# Fitting a minibinder to a Planctomycetales transport-associated protein

Target sequence: MQTLEVTLEERIGVAADDNPYLNGQAISLDNTSQRVVVRGVVTSYYEKQMAQETLLRIDGVESVENHLEVMRRRAR

Starting binder sequence: MSETEEILIKVKALKEKLKSLVENGEPLSRETYEEYKSIRGRLIELDIEFEDDEAQMELVKEGFEVLFKATNLVKKLEEQAQ

A model of the two together, with the target as the first chain:
Amino acid sequence: MQTLEVTLEERIGVAADDNPYLNGQAISLDNTSQRVVVRGVVTSYYEKQMAQETLLRIDGVESVENHLEVMRRRAR
Amino acid sequence: MSETEEILIKVKALKEKLKSLVENGEPLSRETYEEYKSIRGRLIELDIEFEDDEAQMELVKEGFEVLFKATNLVKKLEEQAQ
Repeated sequence: MQTLEVTLEERIGVAADDNPYLNGQAISLDNTSQRVVVRGVVTSYYEKQMAQETLLRIDGVESVENHLEVMRRRAR
Repeated sequence: MSETEEILIKVKALKEKLKSLVENGEPLSRETYEEYKSIRGRLIELDIEFEDDEAQMELVKEGFEVLFKATNLVKKLEEQAQ
């Protein structure tokens, strides 16, 4: 008998839609290791860290491989 | 030595401490968790400030690269405590 349950992928998708640090980023799940890989562009290391922490709060996510690129505006 | 260099030294030491706790199956103490939050907060402050010193901003980047690893280790320690 197959039970109905919210998958880890579904929980990640919901979290991404609800979070300003993840919205618009490419997120993938390695089911064999419960590792999440995130790619995209952010404007600060704060945003990069927040994206990682948000993903880590999801039950079943054991680690995050953070490939977000920081492209900040610099004042001179 | 700059404040950013001091924080980088601290976050590297913290990461090694957290790694040892994971390897030994030891709990994350309140004191170590507060240290993690303090270092995290300071790196965030340094990242937010406008910097025209490329060397300092490279140090902030390096600090966050270590912090990302420390954050994964904190998660693992929380799971081991469950």

The target was a transport-associated protein from Planctomycetales, possibly a single domain of it. The site ran along a target helix from Tyr45 to Leu56 and took in neighbouring loop and strand residues, among them Glu62, Ser63, Val64 and Arg72. The 82-residue binder met this surface with its second and third helices.

All structures and binding effects described here were predicted, and none was measured. In each round, a script chose mutations to apply to the template, the best binder so far. Residues belong to the binder unless identified as the target's.

## Contacts along the two binding helices

Round 1 introduced Arg40Trp + Asp47Asn + Asn72Ile, and computed binding went down sharply. In the template, Arg40 formed a salt bridge with target Glu53. Asp47 paired with target Arg72 and hydrogen-bonded to the backbone of target Tyr45 and Tyr46, while Asn72 bonded to target Gln52 and the Val64 backbone. The variant could not be placed reliably, so losing these polar contacts was only a plausible cause.

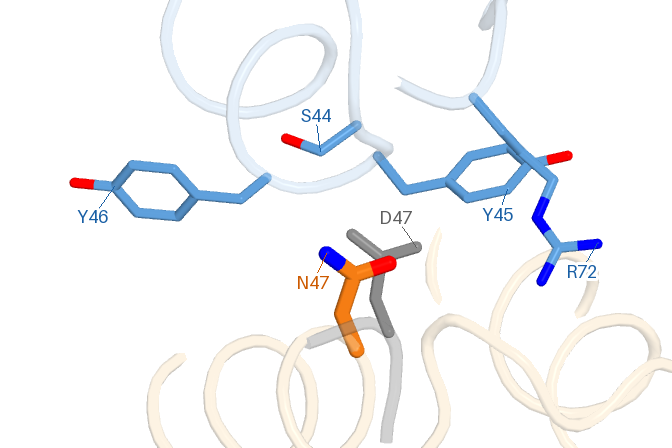
Asp47Asn beside target Ser44, Tyr45, Tyr46 and Arg72, with the old side chain gray, the new one orange and target residues blue. In every panel, a dashed line is a polar contact in that particular model; the description keeps to bonds found in a majority of the models.

Round 2 tried Ile44Tyr + Phe68Gln + Thr71Glu. Computed binding again fell steeply, and no dependable model of the complex emerged. Ile44 had rested on target Tyr46, Phe68 had covered target Lys48, Gln49 and Gln52, and Thr71 had hydrogen-bonded to target Gln49. A long, charged glutamate may have fitted poorly in threonine's place.

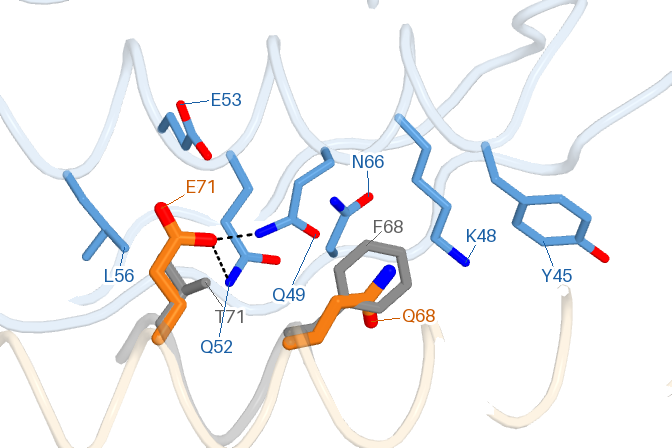
Phe68Gln + Thr71Glu near target Lys48, Gln49, Gln52 and Glu53.

With Met57Pro + Phe68Met + Thr71Glu in round 3, computed binding went far down. The binding geometry was again uncertain. Met57 had only grazed target Arg72, but proline lacks a backbone hydrogen-bond donor and could have disturbed helix 3. Thr71Glu, shared with the previous round, was another suspect, although neither round isolated it.

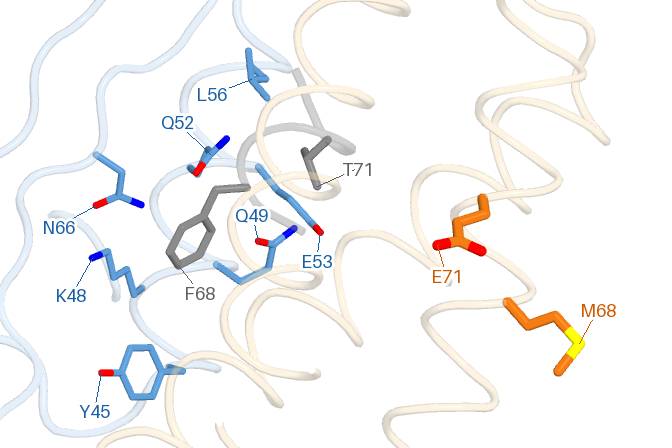
Phe68Met + Thr71Glu, overlaid on the template's pose, near target Lys48, Gln49, Gln52 and Glu53.

Round 4 combined Glu62Lys + Phe68Gln, and computed binding went up. Position 62 made no lasting target contact in either form. Gln68 kept the backbone hydrogen bond to target Gln52 and still lay against target Lys48 and Gln52, but it exchanged contact with target Gln49 for Asn66. An amide may have suited this polar patch better than an aromatic ring, though the charge reversal at 62 could also have contributed. Both mutations entered the template.

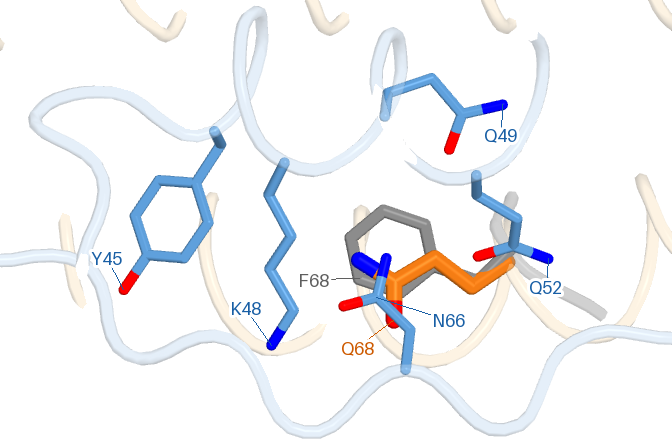
Phe68Gln among target Lys48, Gln49, Gln52 and Asn66.

## Around target Tyr45 and Tyr46

In round 5, Ile44Tyr + Glu45Ala + Glu79Lys left computed binding about level. Tyr44 retained the contact with target Tyr46 and also reached target Gln49, while position 45 had no steady partner. Lys79 replaced a close approach of like charges with a salt bridge to target Glu62. These apparently favorable contacts did not explain the flat result, and the template was kept.

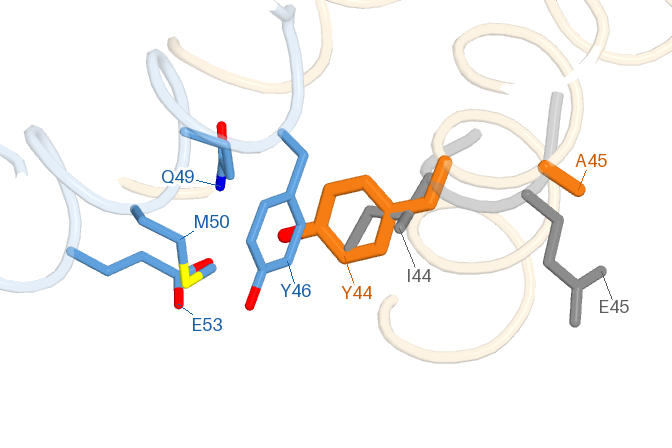
Ile44Tyr + Glu45Ala with target Tyr46, Gln49, Met50 and Glu53.

Asp47Pro + Lys61Leu + Asn72Val, in round 6, sent computed binding down by a large margin. Leu61 still leaned on target Tyr45, but Pro47 and Val72 made none of their predecessors' polar contacts and scarcely met the target. The binder shifted, gaining some packing elsewhere while losing the salt bridge from Arg40 to target Glu53. This suggested that the polar groups at 47 and 72 had helped hold it in register.

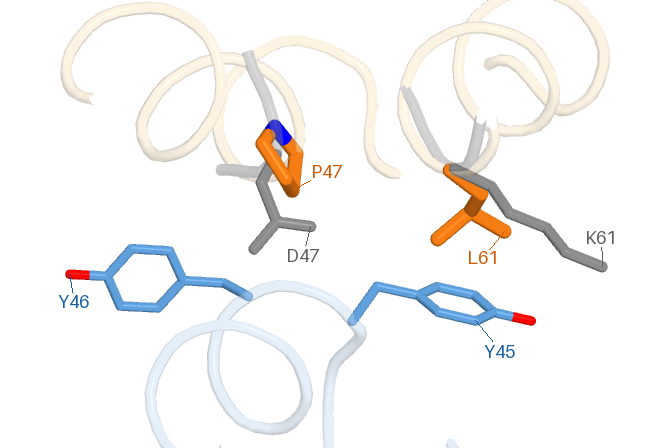
Asp47Pro + Lys61Leu beside target Tyr45 and Tyr46, with the old binder overlaid on the new pose.

Round 7 made Leu46Tyr + Asp47Leu + Asp52Ser, and computed binding dropped heavily. Positions 46 and 52 had no consistent target contacts. Leu47 settled against target Tyr46 and Gln49, and the binder moved, bringing Arg40 near the like charge of target Arg57. Target Tyr45 and Tyr46 began a helix, where exposed backbone NH groups generally welcome a carboxylate. Leucine's packing probably could not replace that interaction or the salt bridge to target Arg72.

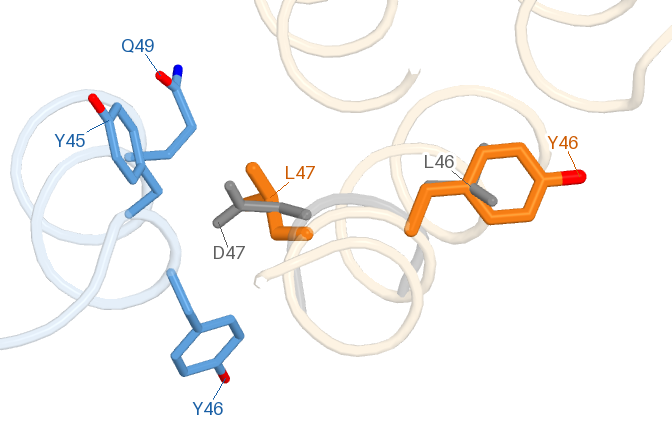
Leu46Tyr + Asp47Leu near target Tyr45, Tyr46 and Gln49, with the old binder superposed on the new pose.

Round 8 brought Tyr36Leu + Ile44Val + Leu67Met. Computed binding went down markedly. Leu36 lost tyrosine's faint contact with target Gln49 and Glu53, whereas Val44 and Met67 kept their respective partners, target Tyr46 and Gln49. Although some contacts appeared elsewhere, the unchanged Asp47 lost its bonds to the backbone of target Tyr45 and Tyr46. Modest packing changes may thus have dislodged a nearby polar anchor.

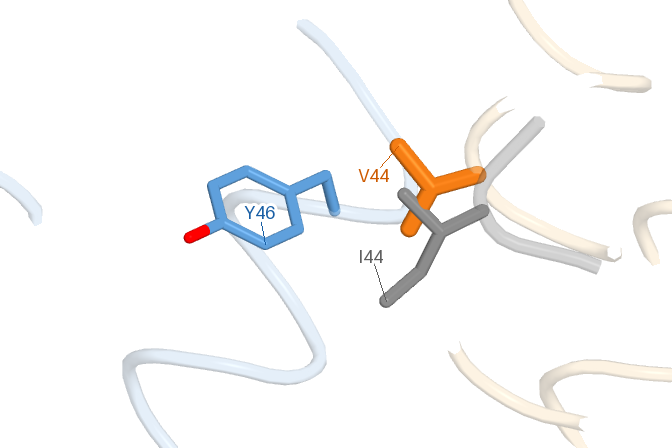
Ile44Val against target Tyr46.

After Asp47Asn + Gln68Lys in round 9, computed binding was far lower. With no trustworthy placement of the variant, only the old contacts offered clues. Asparagine preserved aspartate's shape but removed the charge that had paired with target Arg72. Lysine added a positive charge where Gln68 had touched target Lys48. Either could have been costly.

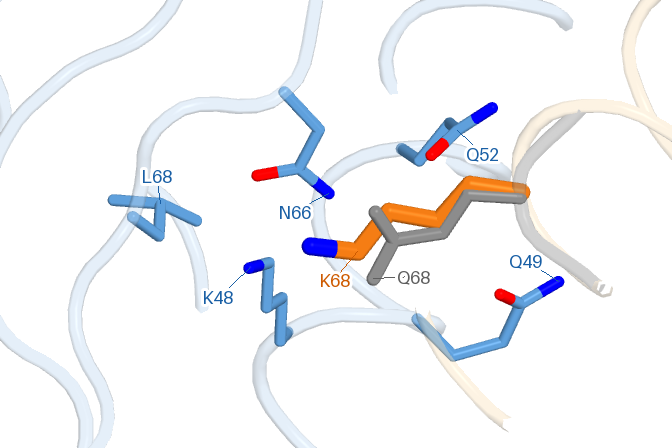
Gln68Lys, overlaid on the template's pose, near target Lys48, Gln49, Gln52 and Asn66.

## The target strand and flanking loops

Round 10 tested Arg40Asn + Asn72Leu, which took computed binding down steeply. Asn40 still reached target Glu53, but through a hydrogen bond in place of the salt bridge. Leu72 lay against target Leu56, giving up asparagine's contacts with target Gln52, Ser63 and Val64. The new hydrophobic contact apparently did not repay the combined polar losses.

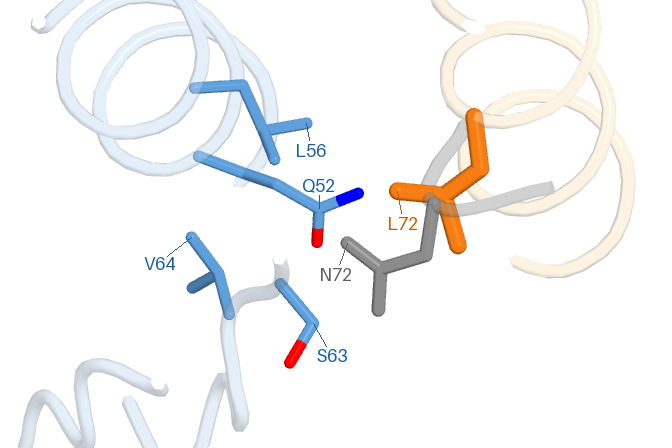
Asn72Leu with target Gln52, Leu56, Ser63 and Val64.

For Asn72Asp + Lys75Leu in round 11, the result was another large fall in computed binding. Asp72 held on to target Gln52 but lost the bond to the target Val64 backbone, perhaps because aspartate lacks asparagine's donor NH2. Leu75 touched target Leu56 and Arg57 but could not reproduce lysine's bond to the target Leu56 backbone. A new salt bridge from Glu78 to target Arg57 seemed insufficient compensation.

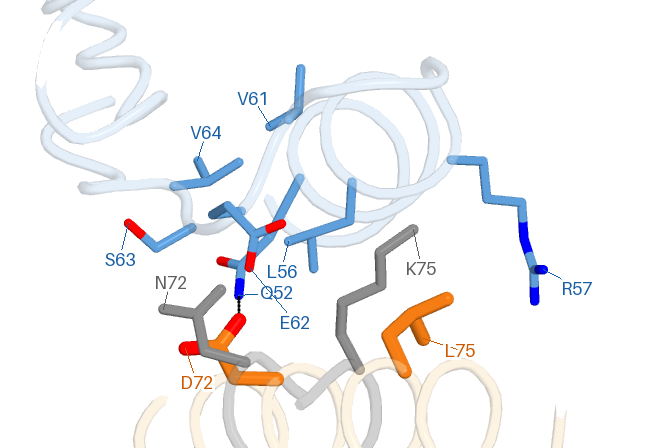
Asn72Asp + Lys75Leu near target Gln52, Leu56, Arg57 and Val64.

Round 12 introduced Asp47Glu + Thr71Ser + Glu79Lys, and computed binding went up. The longer Glu47 preserved the carboxylate's bonds to target Tyr45, Tyr46 and Arg72 and also touched target Ser44. The hydrogen bond from position 71 moved from target Gln49 to Gln52, and Lys79 paired with target Glu62. Elsewhere, Tyr36 gained a bond to target Glu53, Lys75 bonded to the target Val61 backbone, and Phe64 met target Tyr46.

No single mutation could be credited, particularly as Glu79Lys had formed the same salt bridge in round 5 without a net gain. All three were carried into the template.

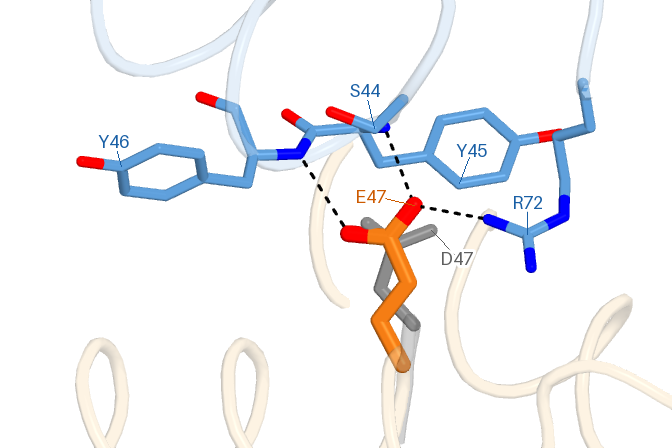
Asp47Glu beside target Ser44, Tyr45, Tyr46 and Arg72.

## Around target Gln52

In round 13, Asp52Val + Phe64His + Gln68Leu brought computed binding down. Loop position 52 still had no steady partner. His64 kept contact with target Tyr45 but lost target Tyr46 and Gln49, while Leu68 added contacts with target Lys48 and Gln49. The smaller ring at 64, or a hydrocarbon in polar surroundings at 68, may have accounted for the decline.

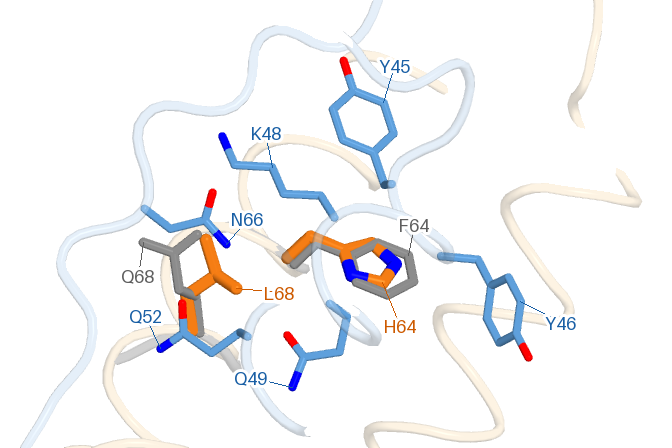
Phe64His + Gln68Leu among target Tyr45, Tyr46, Lys48, Gln49, Gln52 and Asn66.

Round 14 restored starting residues through Lys62Glu + Gln68Phe + Lys79Glu. Computed binding went down. Position 62 remained without a stable contact, Phe68 did not reach target Asn66, and Glu79 again faced the like charge of target Glu62. Ser71 switched back to target Gln49, and Lys75 released the target Val61 backbone. The result supported the three replaced residues as a group.

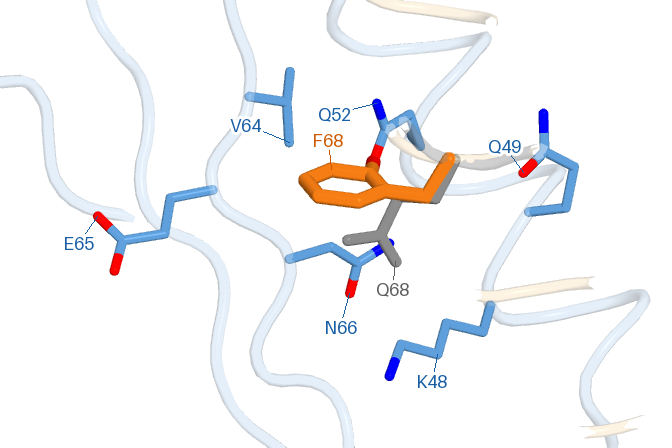
Gln68Phe near target Lys48, Gln49, Gln52 and Asn66.

Leu28Ile + Glu47Ser + Asn72Ile followed in round 15, and computed binding fell a long way. Loop position 28 had no steady contact before or after. Ser47 touched target Tyr45 without glutamate's hydrogen bonds or salt bridge, and Ile72 rested on target Leu56 and Ser63 without asparagine's hydrogen bonds. Once more, packing seemed a poor substitute for these polar interactions.

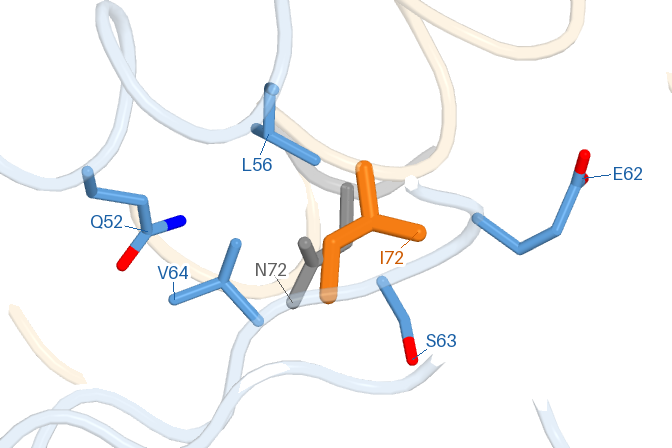
Asn72Ile beside target Gln52, Leu56, Glu62, Ser63 and Val64.

Round 16 applied Glu47Gly + Asp52Ser + Asn72Ile, driving computed binding sharply down. Neither Gly47 nor Ser52 engaged the target consistently, and Ile72 merely brushed target Gln52, Leu56 and Val64. Glu54 took over the salt bridge to target Arg72, but that pairing apparently could not offset the lost hydrogen bonds. Glycine may also have loosened helix 2.

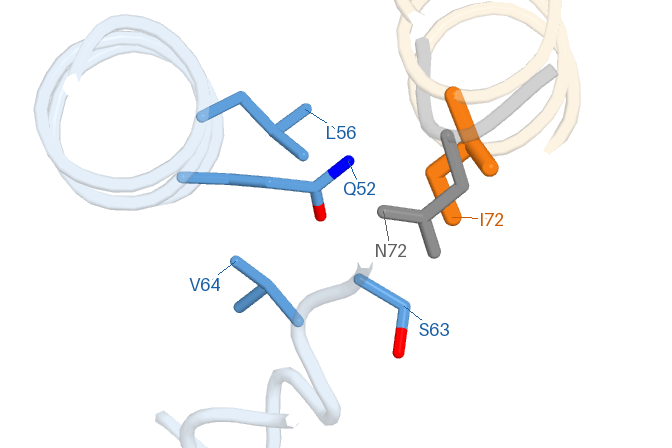
Asn72Ile with target Gln52, Leu56, Ser63 and Val64.

## The whole interface

The best design came from round 12 and carried Asp47Glu + Glu62Lys + Phe68Gln + Thr71Ser + Glu79Lys. Its computed binding was far above that of the starting binder, and its interface was predicted with confidence.

Final binder sequence: MSETEEILIKVKALKEKLKSLVENGEPLSRETYEEYKSIRGRLIELEIEFEDDEAQMELVKKGFEVLQKASNLVKKLEKQAQ

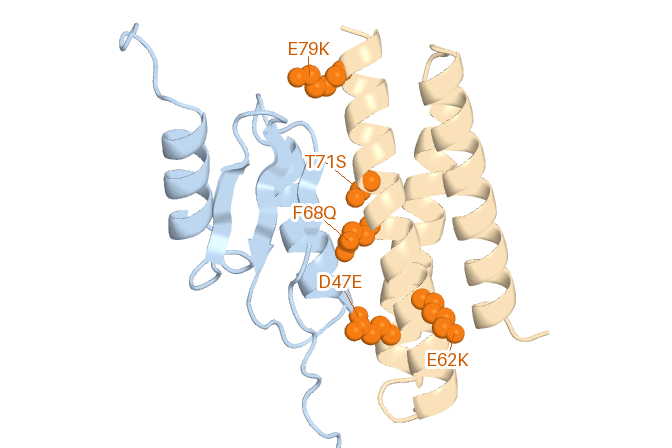
The final complex, with the target pale blue, the binder pale orange and side chains that differ from the start as orange spheres.

The predictions favored polar anchors aimed at the target's backbone: a carboxylate at 47 for target Tyr45 and Tyr46, also pairing with target Arg72, and asparagine at 72 for target Val64, also bonding to target Gln52. Every variant that gave up either anchor suffered a large loss of computed binding, though always alongside other mutations.

Between the anchors, the favored design set hydrophobic Ile44 and Phe64 against the target tyrosines, with a neutral amide at 68 and a small hydroxyl at 71 beside target Gln52. Around them, Tyr36 and Arg40 engaged target Glu53, Lys75 bonded to the backbone of target Leu56 and Val61, and Lys79 complemented target Glu62. The predictions disfavored combinations containing an uncharged residue at 47, a hydrophobic or acidic residue at 72, glutamate at 71, proline within a binding helix, or loss of the positive charge at 40 or 75.